Designing a minibinder for the iron transporter FeoB

The site on FeoB, a bacterial Fe(2+) transporter, posed a problem of mixed chemistry. Its helices offered greasy and aromatic side chains, including Leu99, Tyr100, Val103 and Phe137, with the charges of Glu96, Arg97 and Glu107 close by. A binder had to cover the nonpolar surface without leaving polar groups stranded.

Target sequence: MKPKITVALAGNPNSGKTTIFNNLTGARQHVGNYPGVTVERKEGVRLHGDLEIHIVDLPGTYSLTAYSAEELVARNFIIDEKPDVVVDIIDASKLERNLYLAVQLMELEVPLVLAFNMSDMAKARGYEFDIKKLSKFFGAPIVETIGHKGTGMNELLEAIASLCQEEGA

Starting binder sequence: ELERLYREAAEELAATSDPDLRYVLLELMGLLRVAAARMSGEARERYVSNLRGVFEYVIGMFRRR

In silico complex, binder last:
């Protein structure tokens, strides 16, 4: 039986989170609601190496301040259900707009991976990111992705797997 | 260091009319207010140090363009 982990996908609306989710899960998706609310819950399964990765697609939010039902659901999932890894899908072409959520996730000190999505568009706008420096500041691995091309998916899965192995033992 | 970073952000906010830079500075100041109210000790120091790194990097990007 393969080890099972839970990964939560977080991100702003329109960050490409849905595209990344679909690329990771393919046809193995389920749709329901979060308990006690009418907020849609999408989940899927991805097999990667020895891991069975259960992916939960959190509602898109700009923050975890919990002013909206979507913010409350996202925050409570991370705090209460304690996924093994949170992946924050960031539109790298608008990094400044994605900072608030990313930093709030960093504040929670959960196992975190940042996906700098739309990295082709970011480069076209003249952004050149020092990935190692930013990764140090966030305390999290950063993977550059281009969701609509499927670029970076293996690297994203490898980053997730690496965090799970850092438990020691 | 929290108070120093907040003061620096407030001074720059007062000095700029760039709406993107103002957005980032207001975000930083909001995050620092929450940290002051909800965090303490070594955890807060690490968080604030990381905030400084991230935000100075992003602010530098706007100044460069």
């Amino acid at each position: 039986m393969k080890p099972k982990i839970t990964v939560a996908l977080a991100g702003n609306p329109n960050s490409g989170k849905t595209t990344i989710f679909n690329n990771l899960t393919g046809a193995r998706q389920h749709v329901g609601n979060y308990p006690g609310v009418t907020v849609e819950r999408k989940e899927g399964v991805r097999l990667h190496g020895d891991l069975e990765i259960h992916i939960v697609d959190l509602p898109g939010t700009y923050s975890l301040t919990a002013y909206s039902a979507e913010e409350l659901v996202a925050r409570n999932f991370i705090i209460d259900e304690k996924p093994d890894v949170v992946v924050d899908i960031i539109d790298a072409s608008k990094l400044e707009r994605n900072l608030y959520l990313a930093v709030q996730l960093m504040e929670l000190e959960v196992p975190l991976v940042l996906a700098f999505n739309m990295s082709d568009m970011a480069k076209a706008r003249g952004y050149e990111f020092d990935i190692k420096k930013l990764s140090k500041f966030f305390g999290a691995p950063i993977v550059e992705t281009i969701g609509h091309k499927g670029t970076g998916m293996n690297e994203l899965l490898e980053a997730i797997a690496s965090l799970c192995q850092e438990e020691g033992a | 260091e929290l108070e120093r970073l907040y003061r620096e952000a407030a001074e720059e906010l007062a000095a700029t009319s760039d709406p993107d830079l103002r957005y980032v500075l207001l975000e930083l100041m909001g995050l620092l207010r929450v940290a002051a109210a909800r965090m303490s000790g070594e955890a807060r120091e690490r968080y604030v140090s990381n905030l400084r790194g991230v935000f100075e990097y992003v602010i530098g990007m706007f100044r460069r363009r």

The 65-residue binder faced this site with its second and third helices. Each step mutated the template, meaning the best design up to that point, and was compared with it. Nothing was measured in a lab: every structure and every effect came from computational prediction.

Step 1. G30W left predicted affinity about the same. Gly30, in the binder's second helix, had only grazed the target's Tyr100, whereas tryptophan lay against that ring and hydrogen-bonded to it. The added contact brought no clear benefit, and the mutation was not kept.

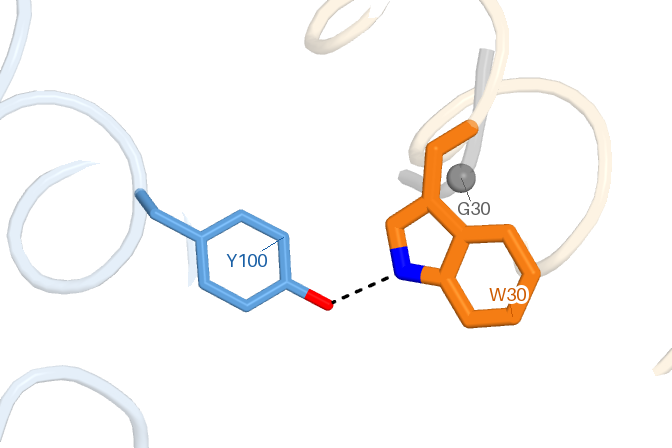
G30W near the target's Tyr100, with the old side chain in gray, the new one in orange and target residues in blue. Each close-up shows one of several predicted models, with close polar atoms joined by dashes; some don't hold up in repeat predictions, and the text doesn't count them.

Step 2. M61E caused a large predicted loss. Met61, in the binder's third helix, had rested on the target's Tyr127 and Phe129. The variant could not be placed reliably, but a carboxylate would be expected to suit those aromatic rings poorly, since it is costly to strip of water.

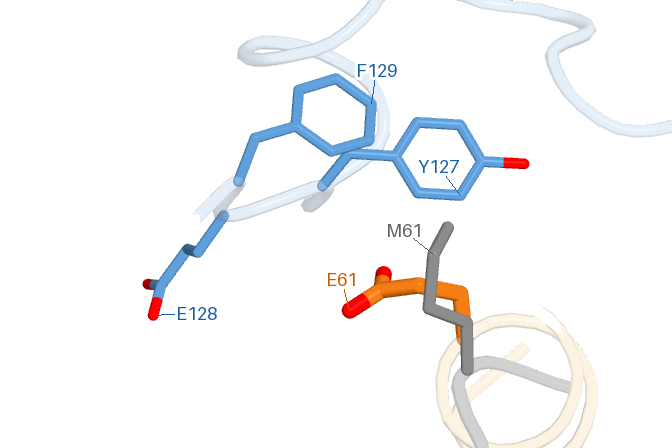
M61E with the target's Tyr127, Glu128 and Phe129.

Step 3. Y57F was strongly disfavored by the calculation. Tyr57, also in the third helix, had packed against the target's Asp130, Lys133 and Leu134 and hydrogen-bonded to the Asp130 backbone. Phenylalanine lacks only the hydroxyl, yet no dependable pose remained, suggesting that this bond anchored the helix.

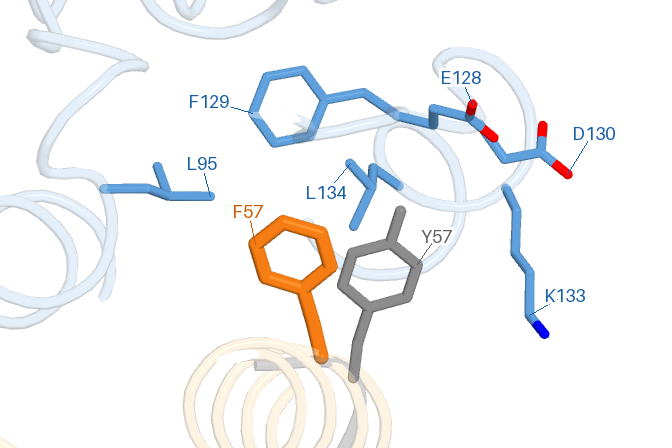
Y57F with the target's Asp130, Lys133 and Leu134.

Step 4. G53E was predicted to weaken binding greatly. The binder's Gly53, a helical turn before Tyr57, had just brushed the target's Phe137. The variant's placement was uncertain, though putting a charge against that nonpolar ring was a plausible cause.

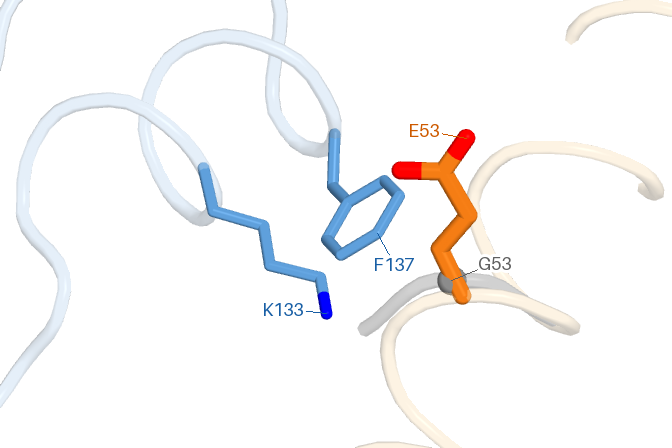
G53E laid onto the template's pose, near the target's Lys133 and Phe137.

Step 5. For E27D+S40P+Y57F, predicted affinity was far lower. The binder's Glu27, in the second helix, had leaned on the target's Tyr100, while its loop residue Ser40 had no lasting contact. No reliable pose emerged. Y57F had been similarly damaging alone, so the other two mutations could not be judged.

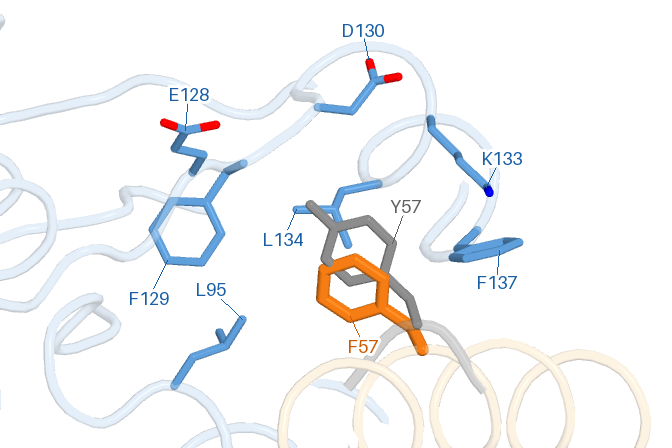
Y57F from this combination, with the target's Phe129, Asp130 and Leu134.

Step 6. E1M+E27D+Y57F had a negative predicted effect. The binder's terminal Glu1 had made no stable contact, and the other mutations again shortened the side chain at 27 and removed the hydroxyl at 57. With the pose unresolved, contacts could not explain why this loss was smaller than that of Y57F alone.

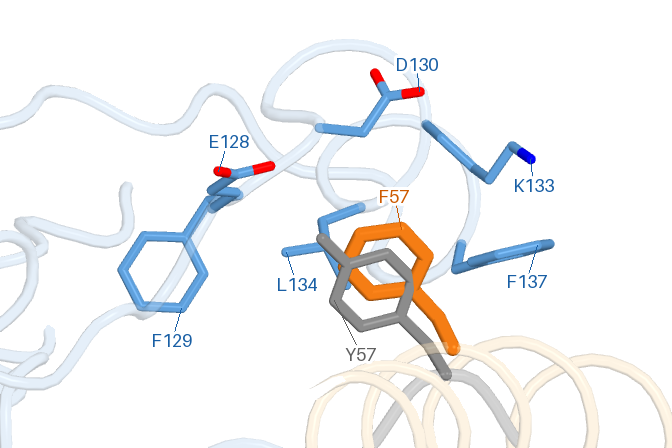
Y57F from this combination, with the target's Asp130, Lys133 and Phe137.

Step 7. D20S made no appreciable difference to the prediction. Asp20, in the binder's second helix, had formed a salt bridge with the target's Arg97, and serine held no contact in its place. Water may have competed well enough that the bridge was worth little. The starting design remained the template.

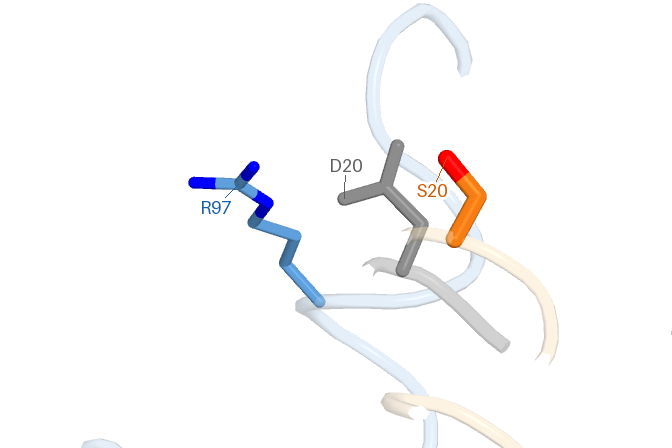
D20S beside the target's Arg97.

Step 8. A large predicted loss followed E27P+Y47I+G53S. Tyr47, in the binder's third helix, had covered the target's Val103, Met106 and Glu107. Isoleucine offered less reach, proline at 27 risked distorting the second helix, and serine added a polar group near the target's Phe137. The complex was not modelled with confidence, and no mutation could be singled out.

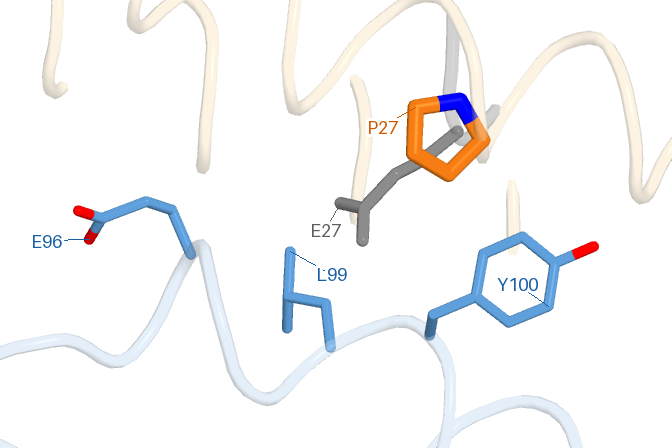
E27P laid onto the template's pose, near the target's Glu96, Leu99 and Tyr100.

Step 9. E27G+Y47H+Y57L lowered predicted affinity sharply. It removed the side chain that met the target's Tyr100, shrank the ring over its Val103, and deleted the hydroxyl that reached its Asp130. Any of these might have contributed, and no trustworthy pose was available to separate them.

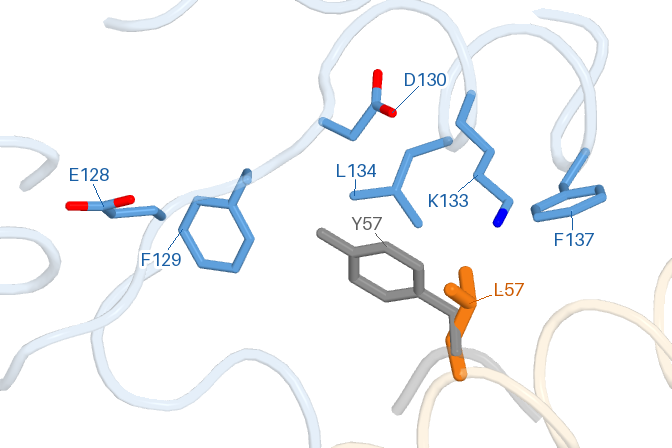
Y57L laid onto the template's pose, near the target's Asp130, Lys133 and Leu134.

Step 10. V24F+G30W+G53V gave a large predicted gain. In the binder's second helix, Val24 had packed on the target's Glu96; Phe24 also reached its Tyr100, adding packing and a hydrogen bond involving the backbone. Val53 gave the target's Phe137 a nonpolar partner, while Trp30 had no persistent contact. The pose shifted: the binder's Leu28 met Tyr100, and its Tyr47 exchanged the target's Met106 for packing and a hydrogen bond with Gln104. The binder's Leu31 and Leu51 left the target's Val103. Better coverage of the two target rings was a likely explanation, but the credit belonged to the set, which became the template.

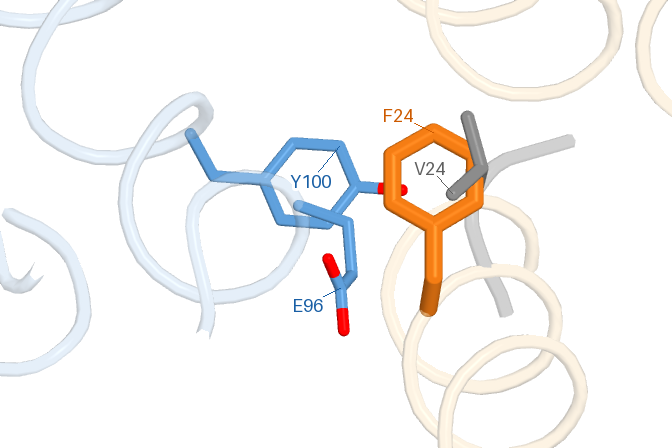
V24F with the target's Glu96 and Tyr100.

Step 11. The calculation heavily disfavored Y23R+L51Y+F62Y. The binder's Arg23 still lay on the target's Arg97, as tyrosine had, but now brought like charges together. In the third helix, Tyr51 added the target's Val103 to leucine's contact with Tyr100, and Tyr62 added a hydrogen bond to existing packing on the target's Glu96. Meanwhile the binder's Tyr47 lost the target's Val103 and Gln104. Repulsion and crowding may have outweighed the new contacts.

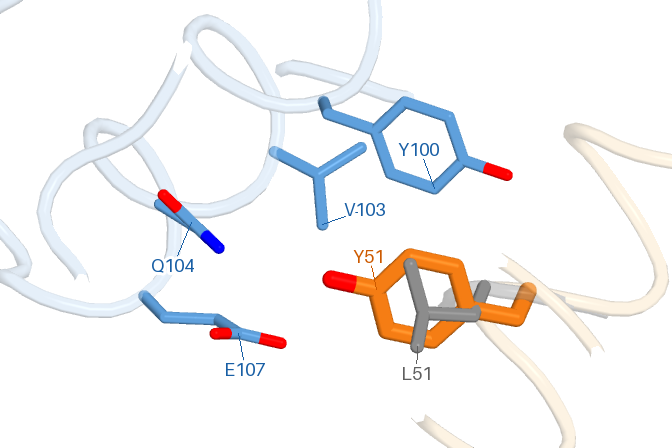
L51Y with the target's Tyr100, Val103, Gln104 and Glu107.

Step 12. W30K was predicted to weaken binding. Neither residue touched the target consistently, and the binder's Val34 even gained packing on the target's Tyr67. The contacts did not account for the loss, and Trp30 stayed.

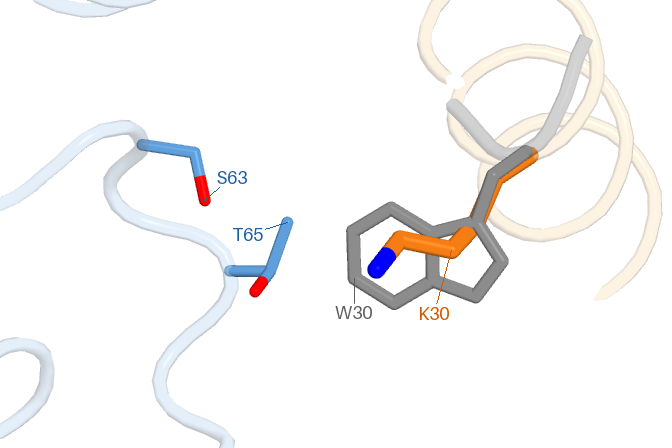
W30K near the target's Ser63 and Thr65.

Step 13. With L31Q, predicted affinity was higher. Leu31, in the binder's second helix, had packed on the target's Tyr100. Glutamine preserved that contact, hydrogen-bonded to the target's Thr65 and Gln104, and packed on Thr65, as the binder's Val34 now did too. An amide can both donate and accept hydrogen bonds, which probably suited this polar edge better than leucine. The variant became the template.

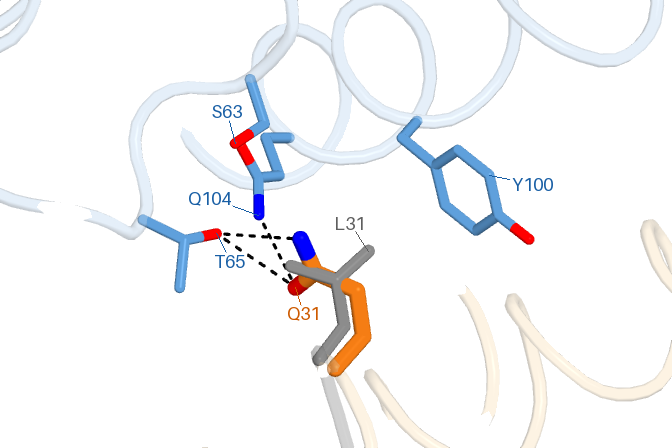
L31Q with the target's Thr65, Tyr100 and Gln104.

Step 14. The predicted effect of E27Q was negative. Both side chains lay against the target's Tyr100, but the binder's Gln31 lost its packing on the target's Thr65. That disturbance may have mattered, as may the missing charge near the target's Arg97, although no salt bridge had been seen there. Glu27 was retained.

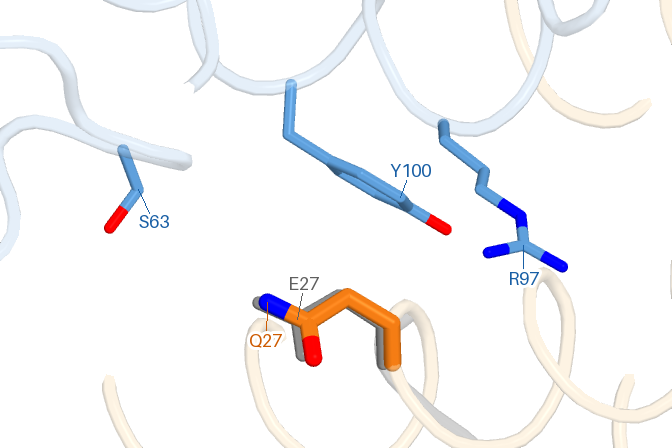
E27Q with the target's Ser63, Arg97 and Tyr100.

Step 15. F24M+N50W+L51S produced a steep predicted loss. The binder's Phe24 and Leu51 had both packed on the target's Tyr100, while its Asn50 had touched the target's Met106 and Phe137 and hydrogen-bonded to Glu107. The variant had no convincing pose. Thinner cover for Tyr100 and excess bulk at 50 were both possible causes.

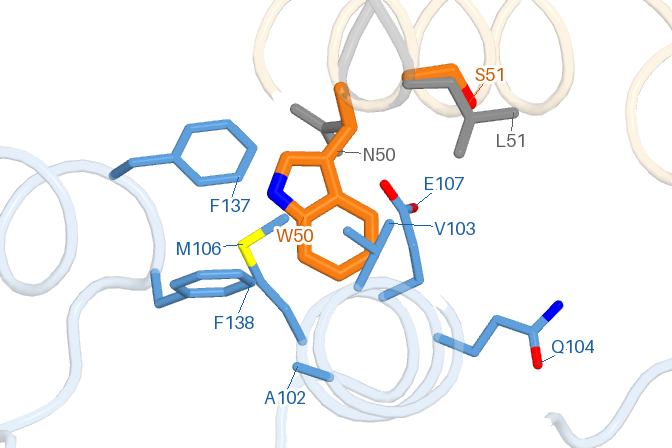
N50W and L51S laid onto the template's pose, near the target's Val103, Met106, Glu107 and Phe137.

Step 16. M61F was essentially neutral in the calculation. The binder's Met61 had rested on the target's Phe129, and phenylalanine reached its Tyr127 as well. Together with M61E, this suggested that nonpolar character mattered more here than exact shape. The template was unchanged.

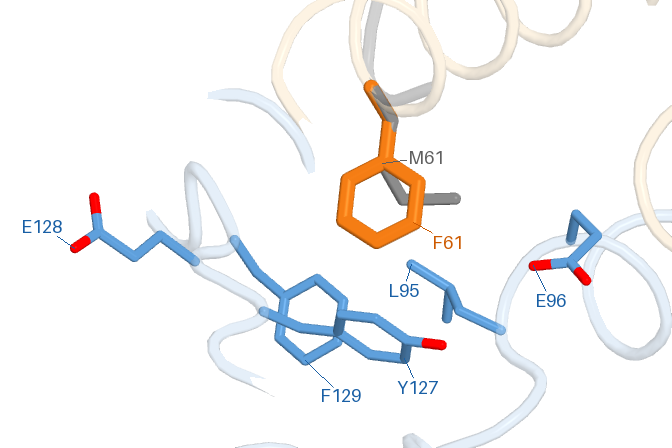
M61F with the target's Tyr127 and Phe129.

The best design was the template from step 13, carrying V24F+G30W+L31Q+G53V. Its predicted affinity was far higher than at the start, and its interface was modelled confidently, with the binder's Trp30 now resting on the target's Thr65 and Ala66.

Final binder sequence: ELERLYREAAEELAATSDPDLRYFLLELMWQLRVAAARMSGEARERYVSNLRVVFEYVIGMFRRR

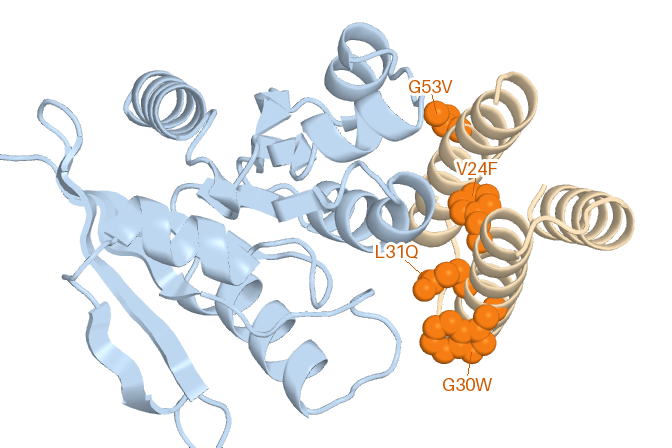
The final complex, with the target in pale blue, the binder in pale orange and side chains that differ from the start as orange spheres.

Overall, the predictions favored a binder that surrounded the target's Tyr100, here with Phe24, Glu27, Leu28, Gln31 and Leu51. Single mutations supported tyrosine at binder position 57 to bond with the target's Asp130 backbone, glutamine at 31 to bridge its Thr65 and Gln104, and a nonpolar side chain at 61 against its Phe129. They also favored glutamate over glutamine at 27 and tryptophan over lysine at 30. The binder's Phe24 and Val53 were supported only within a combination, as was keeping Tyr47 across the target's Val103 and Gln104.

The clearest things to avoid, by these predictions, were removing the hydroxyl at binder position 57 and placing glutamate at 53 or 61, against the target's aromatic rings. A positive charge facing the target's Arg97 was suspect, though never tested alone.